Changes to a minibinder against a bacterial lysozyme

The target is a lysozyme from Oxalobacteraceae, and the sequence shown may be only one domain of it.

Target sequence: MSQNSFKTQADNSEMKMSASAKTRMRQRESAQYRYYDDGGRGLGNCTWGIGTLAHRGPCTAEELARPVSATQVEITFSAKLAEAERTVRKRVSKQVLTQDQFDALVSFTFNAGPRGAESALAYADKGDFKATARAISRTIYMTVQTRKGARRVVARGLIPRRAEESGPFRFPDQ

Starting binder sequence: MTDEELRALMFEVLGEPFRLSDESIAAFKDYLEKKGLTLEDLDDMDEAEIADLFFDALDEYEEER

A model of the two together, with the target as the first chain:
């Protein structure tokens, strides 16, 4: 166990998201070279690029007309990806991850943020893959601002993403 | 309530891509019966509340296995 534990730590501590997973994640994030409302026209939160929050509530007309360069998107994507990778490596240090599992946790952490991913990462670190899959699968909510304050709603668009991200923990050899 | 009625509700809440196994629906039904909740009670809840109940039911079911 001690020899395997040391090697396990080293293996995860050097991991990076696979090139194929980065490509799929970039496509999933649907890079937008503009500002947009992430809940649909006039709804949700003002966002740009690959899901970068500008502010809560819908975009202004000036923001919707503002151009976003491919260079800005790539810089933001790369920085956010690197941060997600560091988070996964740090929080899952006691359990060997397959490349598919690492890629899934990075994708999840990228989208849900380090706080939103905390439970799933903790379960993965314990080797409890069933609990990991459940924690990922249920992270399907978003907070929207309404006239009566913040409200939690089901983000239907997250459901298929969470199904993909939980798969390597339901079916570990896939 | 029937398993079919409950499945139809969860399809409305979670959508087609979410897999709703017979086992999951049975676990949810048992959970609701234990809590004393009926379909009428669920109709008064928003979708986030219903989804939370479903996931809580699955968590309890998996802990008992």
């Amino acid at each position: 166990m001690s020899q395997n534990s040391f090697k396990t730590q080293a293996d995860n501590s050097e991991m990076k998201m696979s090139a194929s997973a980065k490509t799929r994640m970039r496509q999933r994030e649907s890079a937008q070279y503009r500002y947009y409302d992430d809940g649909g026209r006039g709804l949700g939160n003002c966002t740009w690029g690959i899901g970068t929050l500008a502010h809560r509530g819908p975009c202004t007309a000036e923001e919707l007309a503002r151009p976003v360069s491919a260079t800005q998107v790539e810089i933001t994507f790369s920085a956010k990806l690197a941060e997600a990778e560091r988070t996964v490596r740090k929080r899952v240090s006691k359990q060997v991850l397959t490349q598919d599992q690492f890629d899934a946790l990075v994708s999840f952490t990228f989208n849900a943020g380090p706080r939103g991913a905390e439970s799933a990462l903790a379960y993965a670190d314990k080797g409890d893959f069933k609990a990991t899959a459940r924690a990922i699968s249920r992270t399907i909510y978003m907070t929207v601002q309404t006239r009566k304050g913040a409200r939690r709603v089901v983000a239907r668009g997250l459901i298929p993403r969470r199904a993909e991200e939980s798969g390597p923990f339901r079916f570990p050899d896939q | 309530m029937t398993d079919e009625e409950l499945r139809a509700l969860m399809f409305e809440v979670l959508g087609e891509p979410f897999r709703l196994s017979d086992e999951s629906i049975a676990a949810f039904k048992d959970y609701l019966e234990k809590k004393g909740l009926t379909l009428e009670d669920l109709d008064d809840m928003d979708e986030a509340e219903i989804a939370d109940l479903f996931f809580d039911a699955l968590d309890e079911y998996e802990e008992e296995r």

Everything below about structure and binding comes from computation: complexes are predicted, and each change is judged by how the predicted interface scores, not by experiment.

The first round makes two changes in the binder's helix 4, A to I at position 48 and E to Q at position 62. Together they are predicted to be harmful, so the starting design stays the running best. In that design A48 rests against the target's Y141, and E62 lies along the target's R134. The model finds no reliable placement for the variant, so its new contacts cannot be read. A likely reason is that I is bulky for the spot beside Y141, while Q gives up a negative charge near a basic residue.

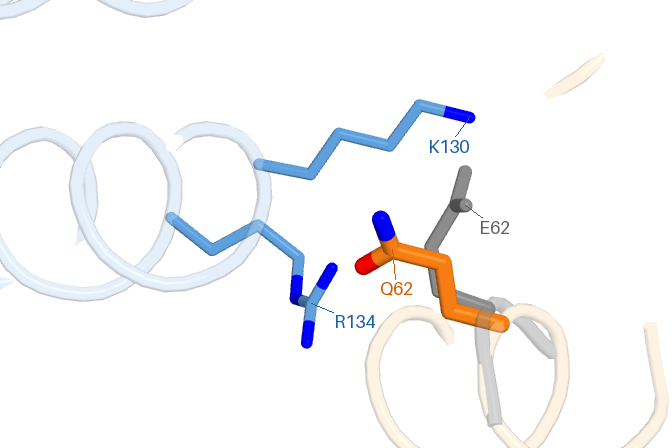
E to Q at position 62, laid onto the earlier design's pose, with the old side chain in gray, the new one in orange and the target's K130 and R134 in blue. These views use one predicted model apiece and draw its polar contacts as dashes; a bond that most other predictions lack is treated as absent in the text.

The second round changes L to K at position 14, in helix 1, and E to L at position 62. Predicted binding is sharply reduced, and the starting design is kept. L14 sits against the target's I159, a greasy contact, and E62 again lies by R134. Neither new side chain has a dependable position in the model. Plausibly, K brings a charge to a nonpolar contact while L removes one from a basic neighborhood, but the pair cannot be separated.

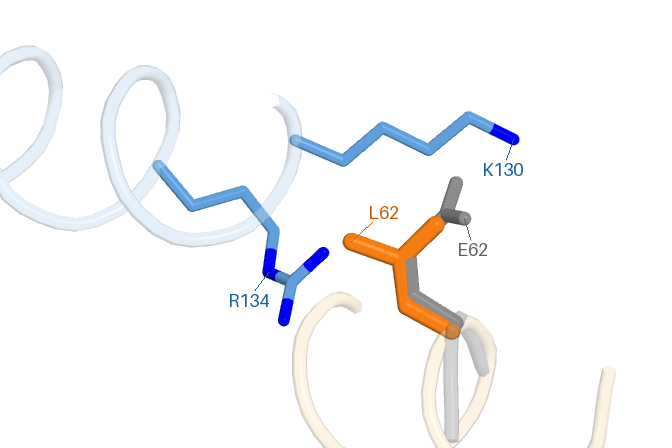
E to L at position 62, laid onto the earlier design's pose, with the target's K130 and R134.

Next come E to D at position 12, in helix 1, and G to Y at position 15, in the loop that follows. This pair is computed to be strongly unfavorable, and the running best does not change. The backbone of E12 hydrogen-bonds to the target's R156, and G15 only grazes that same residue. The variant's interface is not predicted with confidence. Y is far larger than G and may crowd the loop; the contacts do not explain what the shorter acid at position 12 contributes.

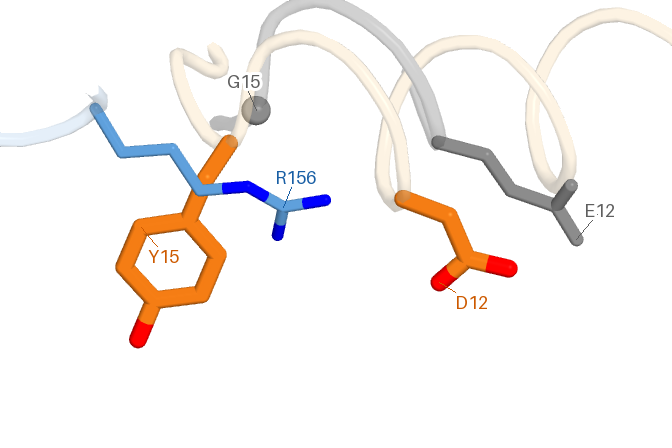
E to D at position 12 and G to Y at position 15, with the target's R156.

The fourth round pairs R to Y at position 19, in the loop after helix 1, with E to Q at position 62. By the model, this variant is less likely to bind, and the starting design still stands. R19 is close to the target's R170, two positive charges near each other, so replacing it might have been expected to help. Any such relief does not make up for the rest. The loss of E62's charge near R134 may weigh more, though the variant's contacts are too uncertain to show it.

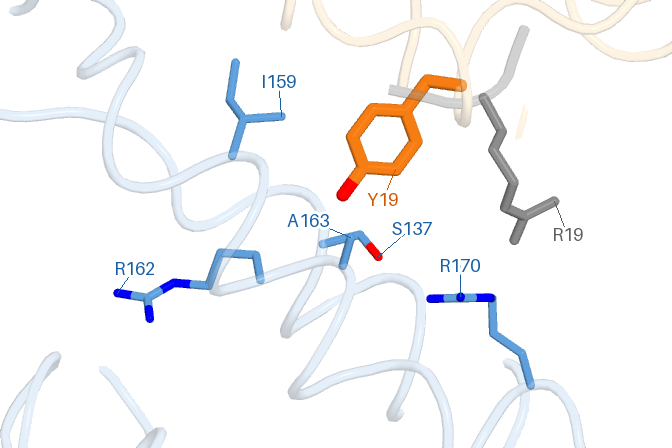
R to Y at position 19, with the target's S137, I159, R162, A163 and R170.

The fifth round changes A to E at position 51, in helix 4, and R to Q at position 65, at the binder's tail. The combination is predicted to be very harmful and is not carried forward. A51 lies against the target's Y141, while R65 sits near the target's K130, another pair of like charges. The model gives the variant no trustworthy interface. Probably the larger, charged E suits the contact with Y141 poorly, and easing the repulsion at the tail does not compensate.

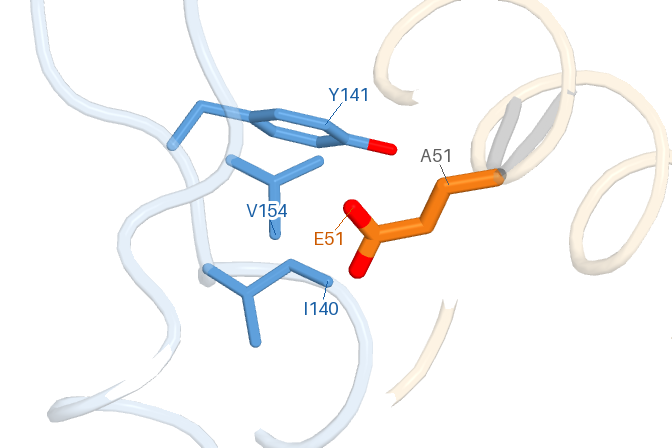
A to E at position 51, laid onto the earlier design's pose, with the target's I140, Y141 and V154.

The sixth round brings F to E at position 18, in the loop after helix 1, and D to F at position 59, in helix 4. Predicted binding falls a long way, and the running best is unchanged. F18 packs on the target's I159, and D59 forms salt bridges with the target's R134 and R138. No confident contacts replace them. The changes put a charge where a greasy ring was and a greasy ring where a charge was, which likely costs both interactions.

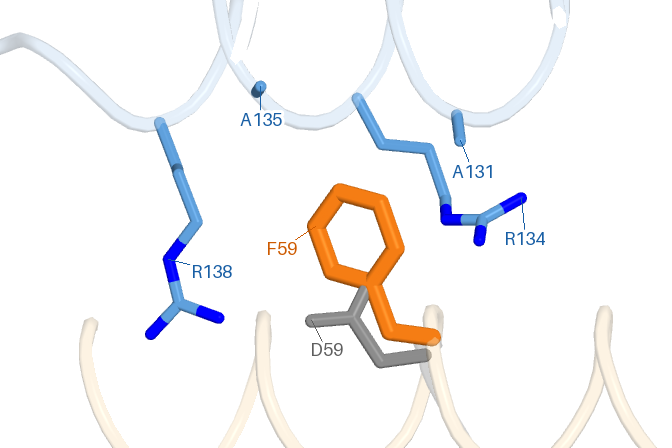
D to F at position 59, laid onto the earlier design's pose, with the target's A131, R134, A135 and R138.

In the seventh round, both changes fall in helix 4: A to S at position 51 and D to R at position 56. The result is computed to be strongly unfavorable, leaving the starting design in place. A51 touches the target's Y141, and D56 makes a salt bridge with the target's R138. The variant's own contacts remain unresolved. R at position 56 would set positive charge against positive charge, the likelier source of a large loss, but S also makes position 51 more polar, and the round does not split the two.

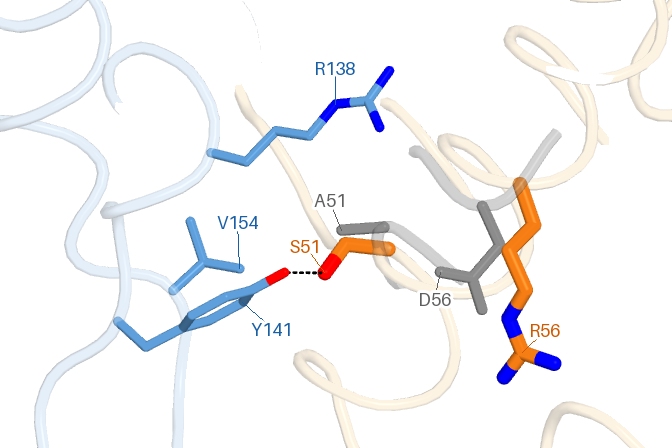
A to S at position 51 and D to R at position 56, with the target's R138, Y141 and V154.

The eighth round changes L to M at position 14 and D to E at position 46, in the loop just before helix 4. Predicted binding is improved, and both changes are carried forward in a new running best. M14 keeps the contact with the target's I159 and adds one with I140. At position 46, D barely meets the target's R151, whereas E forms a salt bridge with it. The longer side chains may simply reach further, though the gain belongs to the pair.

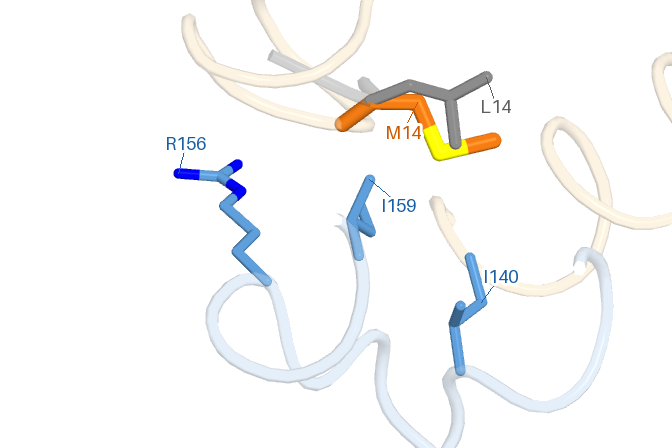
L to M at position 14, with the target's I140, R156 and I159.

From this new running best, the ninth round changes E to R at position 47 and F to S at position 55, both in helix 4. The pair is predicted to be severely harmful and is dropped. E47 makes a salt bridge with the target's R156, and F55 packs against S137, R138 and I140 of the target. The variant's binding pose is not reliable. R would likely repel R156, and S is too small and polar to stand in for a large aromatic ring.

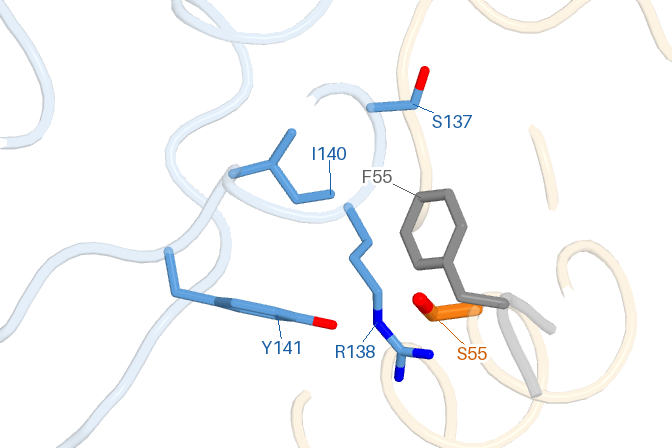
F to S at position 55, laid onto the earlier design's pose, with the target's S137, R138, I140 and Y141.

The tenth round pairs G to R at position 15 with D to A at position 52, in helix 4. By the model, the variant is much less likely to bind, and the running best holds. G15 just brushes the target's R156. D52 does far more: it forms salt bridges with the target's R138 and R152 and hydrogen-bonds to Y141 through both its backbone and its side chain. A has no charge with which to keep those salt bridges, and R adds a positive charge near R156; either could account for the loss.

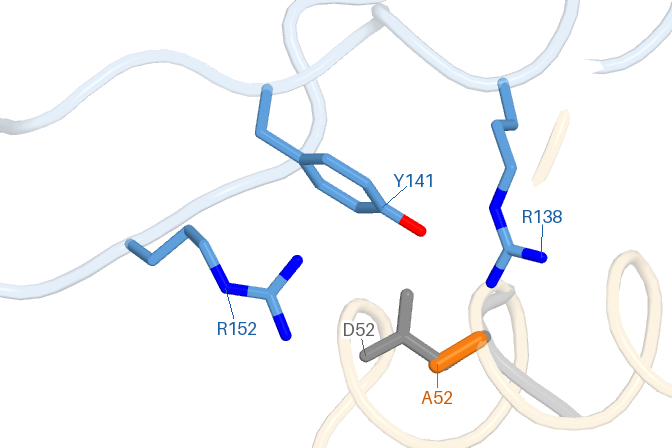
D to A at position 52, laid onto the earlier design's pose, with the target's R138, Y141 and R152.

The eleventh round puts Q at two helix 4 positions, F to Q at 55 and D to Q at 56. Predicted binding is greatly reduced, and neither change is kept. F55 packs on the target's S137, R138 and I140, while D56 pairs with R138 in a salt bridge. What the two Q side chains would touch is left undetermined. Q is polar but uncharged, so it probably replaces neither the aromatic surface nor the negative charge.

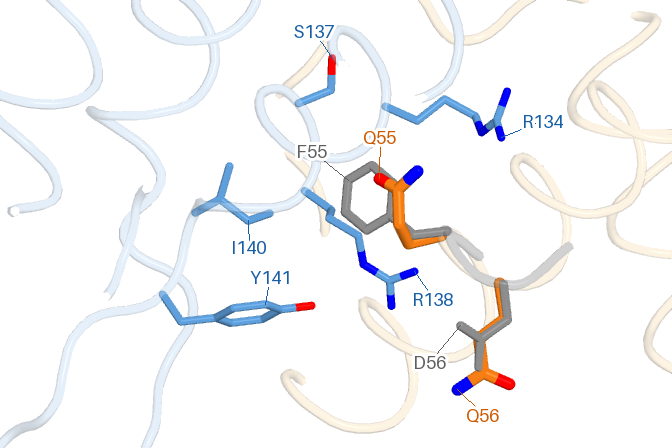
F to Q at position 55 and D to Q at position 56, laid onto the earlier design's pose, with the target's R134, S137, R138, I140 and Y141.

The twelfth round changes F to R at position 18 and A to G at position 48. This is computed to be highly unfavorable, and the running best stays as it was. F18 covers the target's I159, and A48 now lies against both Y141 and R152 of the target. The model commits to no pose for the variant. R trades a greasy contact for a charge, and G removes the small methyl group at position 48; the first seems the more drastic, but that is inference.

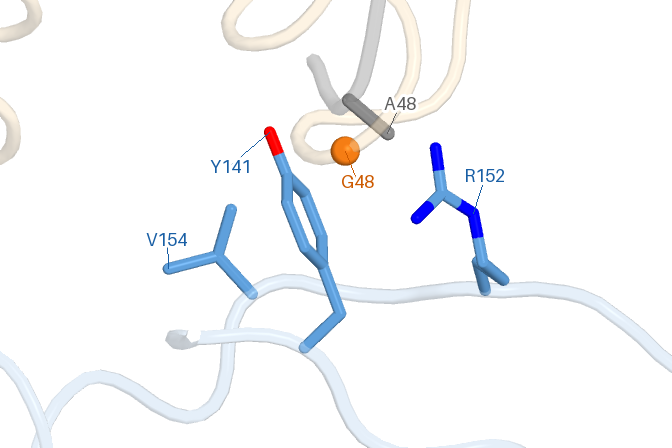
A to G at position 48, with the target's Y141, R152 and V154.

The thirteenth round makes two milder swaps, F to Y at position 18 and F to I at position 55. Even so, the pair is predicted to be very harmful and goes no further. F18 meets the target's I159, and F55 meets S137, R138 and I140. The new contacts cannot be trusted. Y keeps the ring but adds a polar group, while I stays greasy but loses the ring, so the aromatic surface at position 55 may matter beyond being nonpolar.

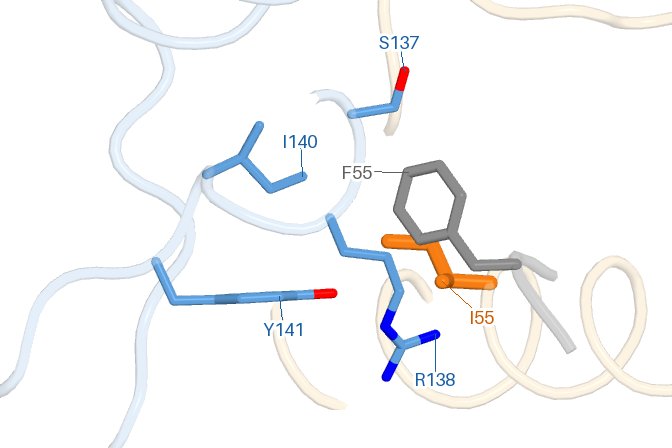
F to I at position 55, with the target's S137, R138, I140 and Y141.

The fourteenth round changes E to R at position 12 and E to L at position 62. Predicted binding drops heavily, and the running best is retained. E12 hydrogen-bonds to the target's R156 through its backbone, and E62 lies along R134. The variant yields no dependable contacts. Two acids are lost beside a basic surface, and one becomes a base, so poorer charge matching is the likely cause.

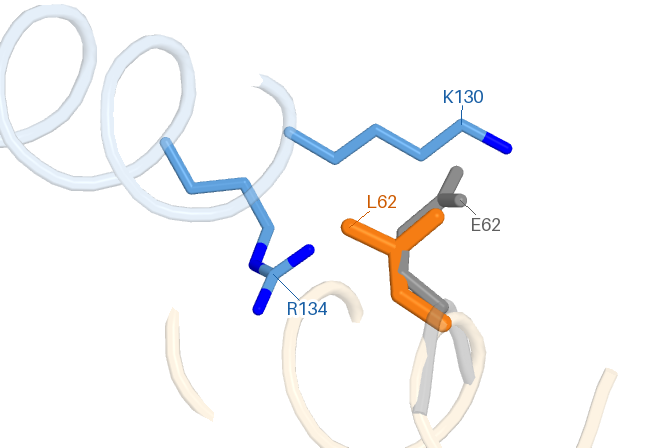
E to L at position 62, laid onto the earlier design's pose, with the target's K130 and R134.

The fifteenth round pairs E to N at position 12 with A to K at position 51. The variant is much less likely to bind, by the model, and is set aside. E12's backbone bonds to the target's R156, and A51 sits on Y141. Neither replacement is placed with confidence. K is long and charged where a small nonpolar residue was, which probably hurts; the backbone contact at position 12 does not by itself explain any cost of N.

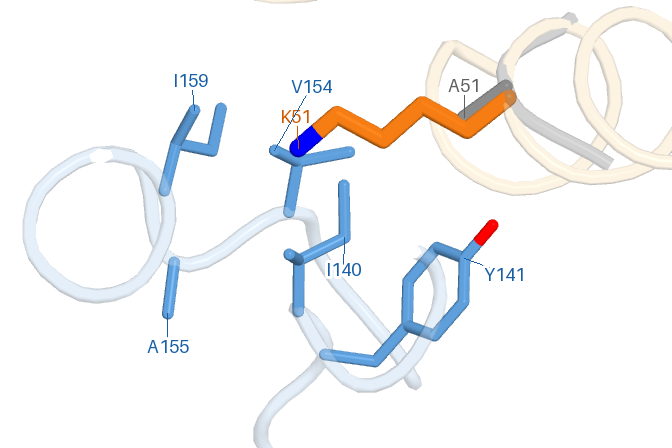
A to K at position 51, laid onto the earlier design's pose, with the target's I140, Y141, V154, A155 and I159.

The sixteenth round exchanges one acid for the other at two places in helix 4, D to E at position 59 and E to D at position 63. The pair is predicted to be helpful and becomes part of the running best. D59 has salt bridges with the target's R134 and R138; E59 keeps the one with R138, packs on R134 and hydrogen-bonds to it through its backbone. Position 63 goes from a glancing touch on R134 to salt bridges with K130 and R134. Nearby, the unchanged E62 now forms a salt bridge with R134, and D52's backbone gains a hydrogen bond to R138. Better charge pairing is the likely reason, shared between the two changes.

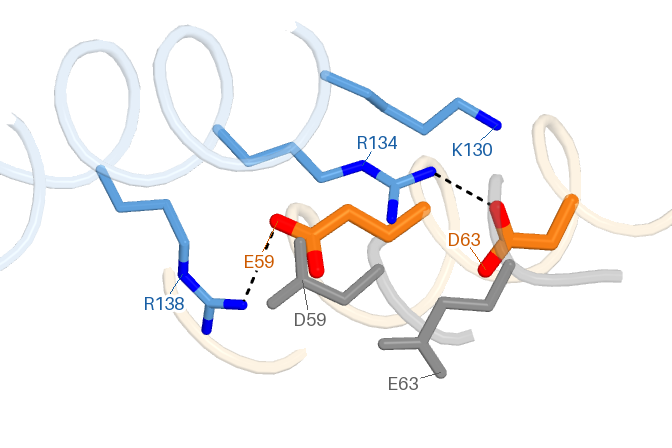
D to E at position 59 and E to D at position 63, with the target's K130, R134 and R138.

The seventeenth round changes M back to L at position 14 and E to G at position 62. Predicted binding is strongly reduced, and the running best keeps M14 and E62. M14 touches the target's I140 and I159, and E62 makes its salt bridge with R134. No firm interface is predicted for the variant. G has no side chain with which to hold that salt bridge, a probable cost, while the share due to L remains unknown.

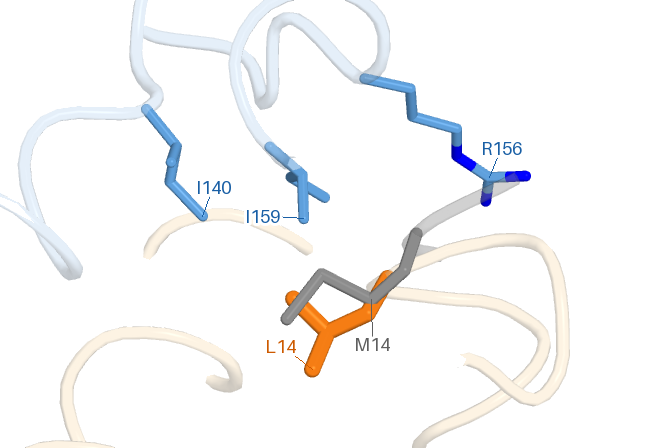
M to L at position 14, with the target's I140, R156 and I159.

The eighteenth round changes F to W at position 28, in helix 2, and E to D at position 49, in helix 4. Together they are computed to be favorable, and both enter the running best. Position 28 has no lasting contact with the target before or after. E49 has none either, but D49 forms a salt bridge with the target's R152, and D52 now also packs on Y141. In exchange, F18 loses its contact with I159 and F55 its contact with S137. The new charge pair may outweigh those losses; the contacts do not show what W28 does.

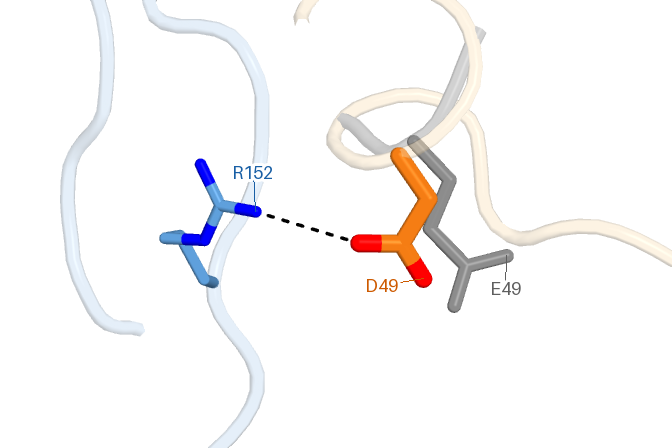
E to D at position 49, with the target's R152.

The nineteenth round changes F to N at position 55 and E to S at position 62. The pair is predicted to be very harmful and is rejected. F55 packs on the target's R138 and I140, and E62 has salt bridges with R134 and R170. The variant's contacts stay unresolved. N is small and polar in place of a ring, and S is uncharged in place of an acid, so both contacts are probably weakened.

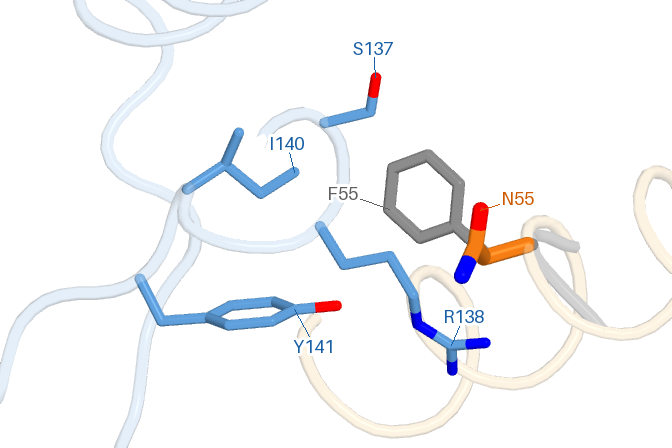
F to N at position 55, laid onto the earlier design's pose, with the target's S137, R138, I140 and Y141.

The best design overall is therefore the one from the eighteenth round, carrying M14, W28, E46, D49, E59 and D63. Its predicted binding is far better than that of the starting design.

Final binder sequence: MTDEELRALMFEVMGEPFRLSDESIAAWKDYLEKKGLTLEDLDDMEEADIADLFFDALEEYEDER

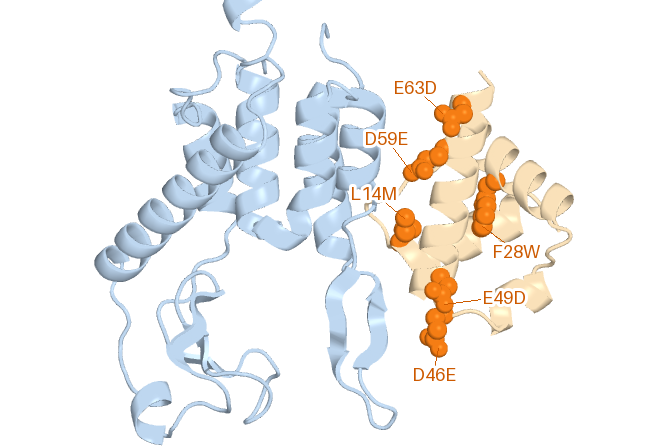
The whole final complex, with the target in pale blue, the binder in pale orange and the side chains that differ from the start as orange spheres.

What the predictions favor on this target is a binder whose helix 4 presents a run of acids to a strongly basic surface. In the final model, E46, E47, D49, D52, D56, E59, E62 and D63 all form salt bridges with target arginines. Replacing the acid at 47, 52, 56 or 62 with a neutral or basic residue never helps in the rounds tried, although every such change came with a partner. Which acid is used also seems to matter: E at 46 and 59 and D at 49 and 63 all arrive in improved designs, again in pairs.

Between the acids, a few positions call for something else. Position 55 favors F: S, Q, I and N all accompany large predicted losses, which points to a large aromatic side chain. Positions 48 and 51, beside Y141, appear to want a small nonpolar A. At 48, both the larger I and the smaller G come with losses; at 51, so do the polar S, E and K. Position 14 favors a nonpolar side chain, with M touching both I140 and I159. F at 18 is best left alone, since E, R and Y all fare badly in their pairs, though its contact with I159 is absent from the final model and its role is less certain.

The clearest thing to avoid is added positive charge: every round that puts a new K or R on the binder is predicted to be much worse. Acids are not a cure-all either, as E at 18 and E at 51 also come with large losses. G15 does poorly as Y or R, and E12 as D, R or N, but the contacts leave the reason at 12 open. R19 and R65 sit near like charges on the target, yet the single attempt at each, made alongside another change, brings no gain, so whether they can be improved remains unsettled.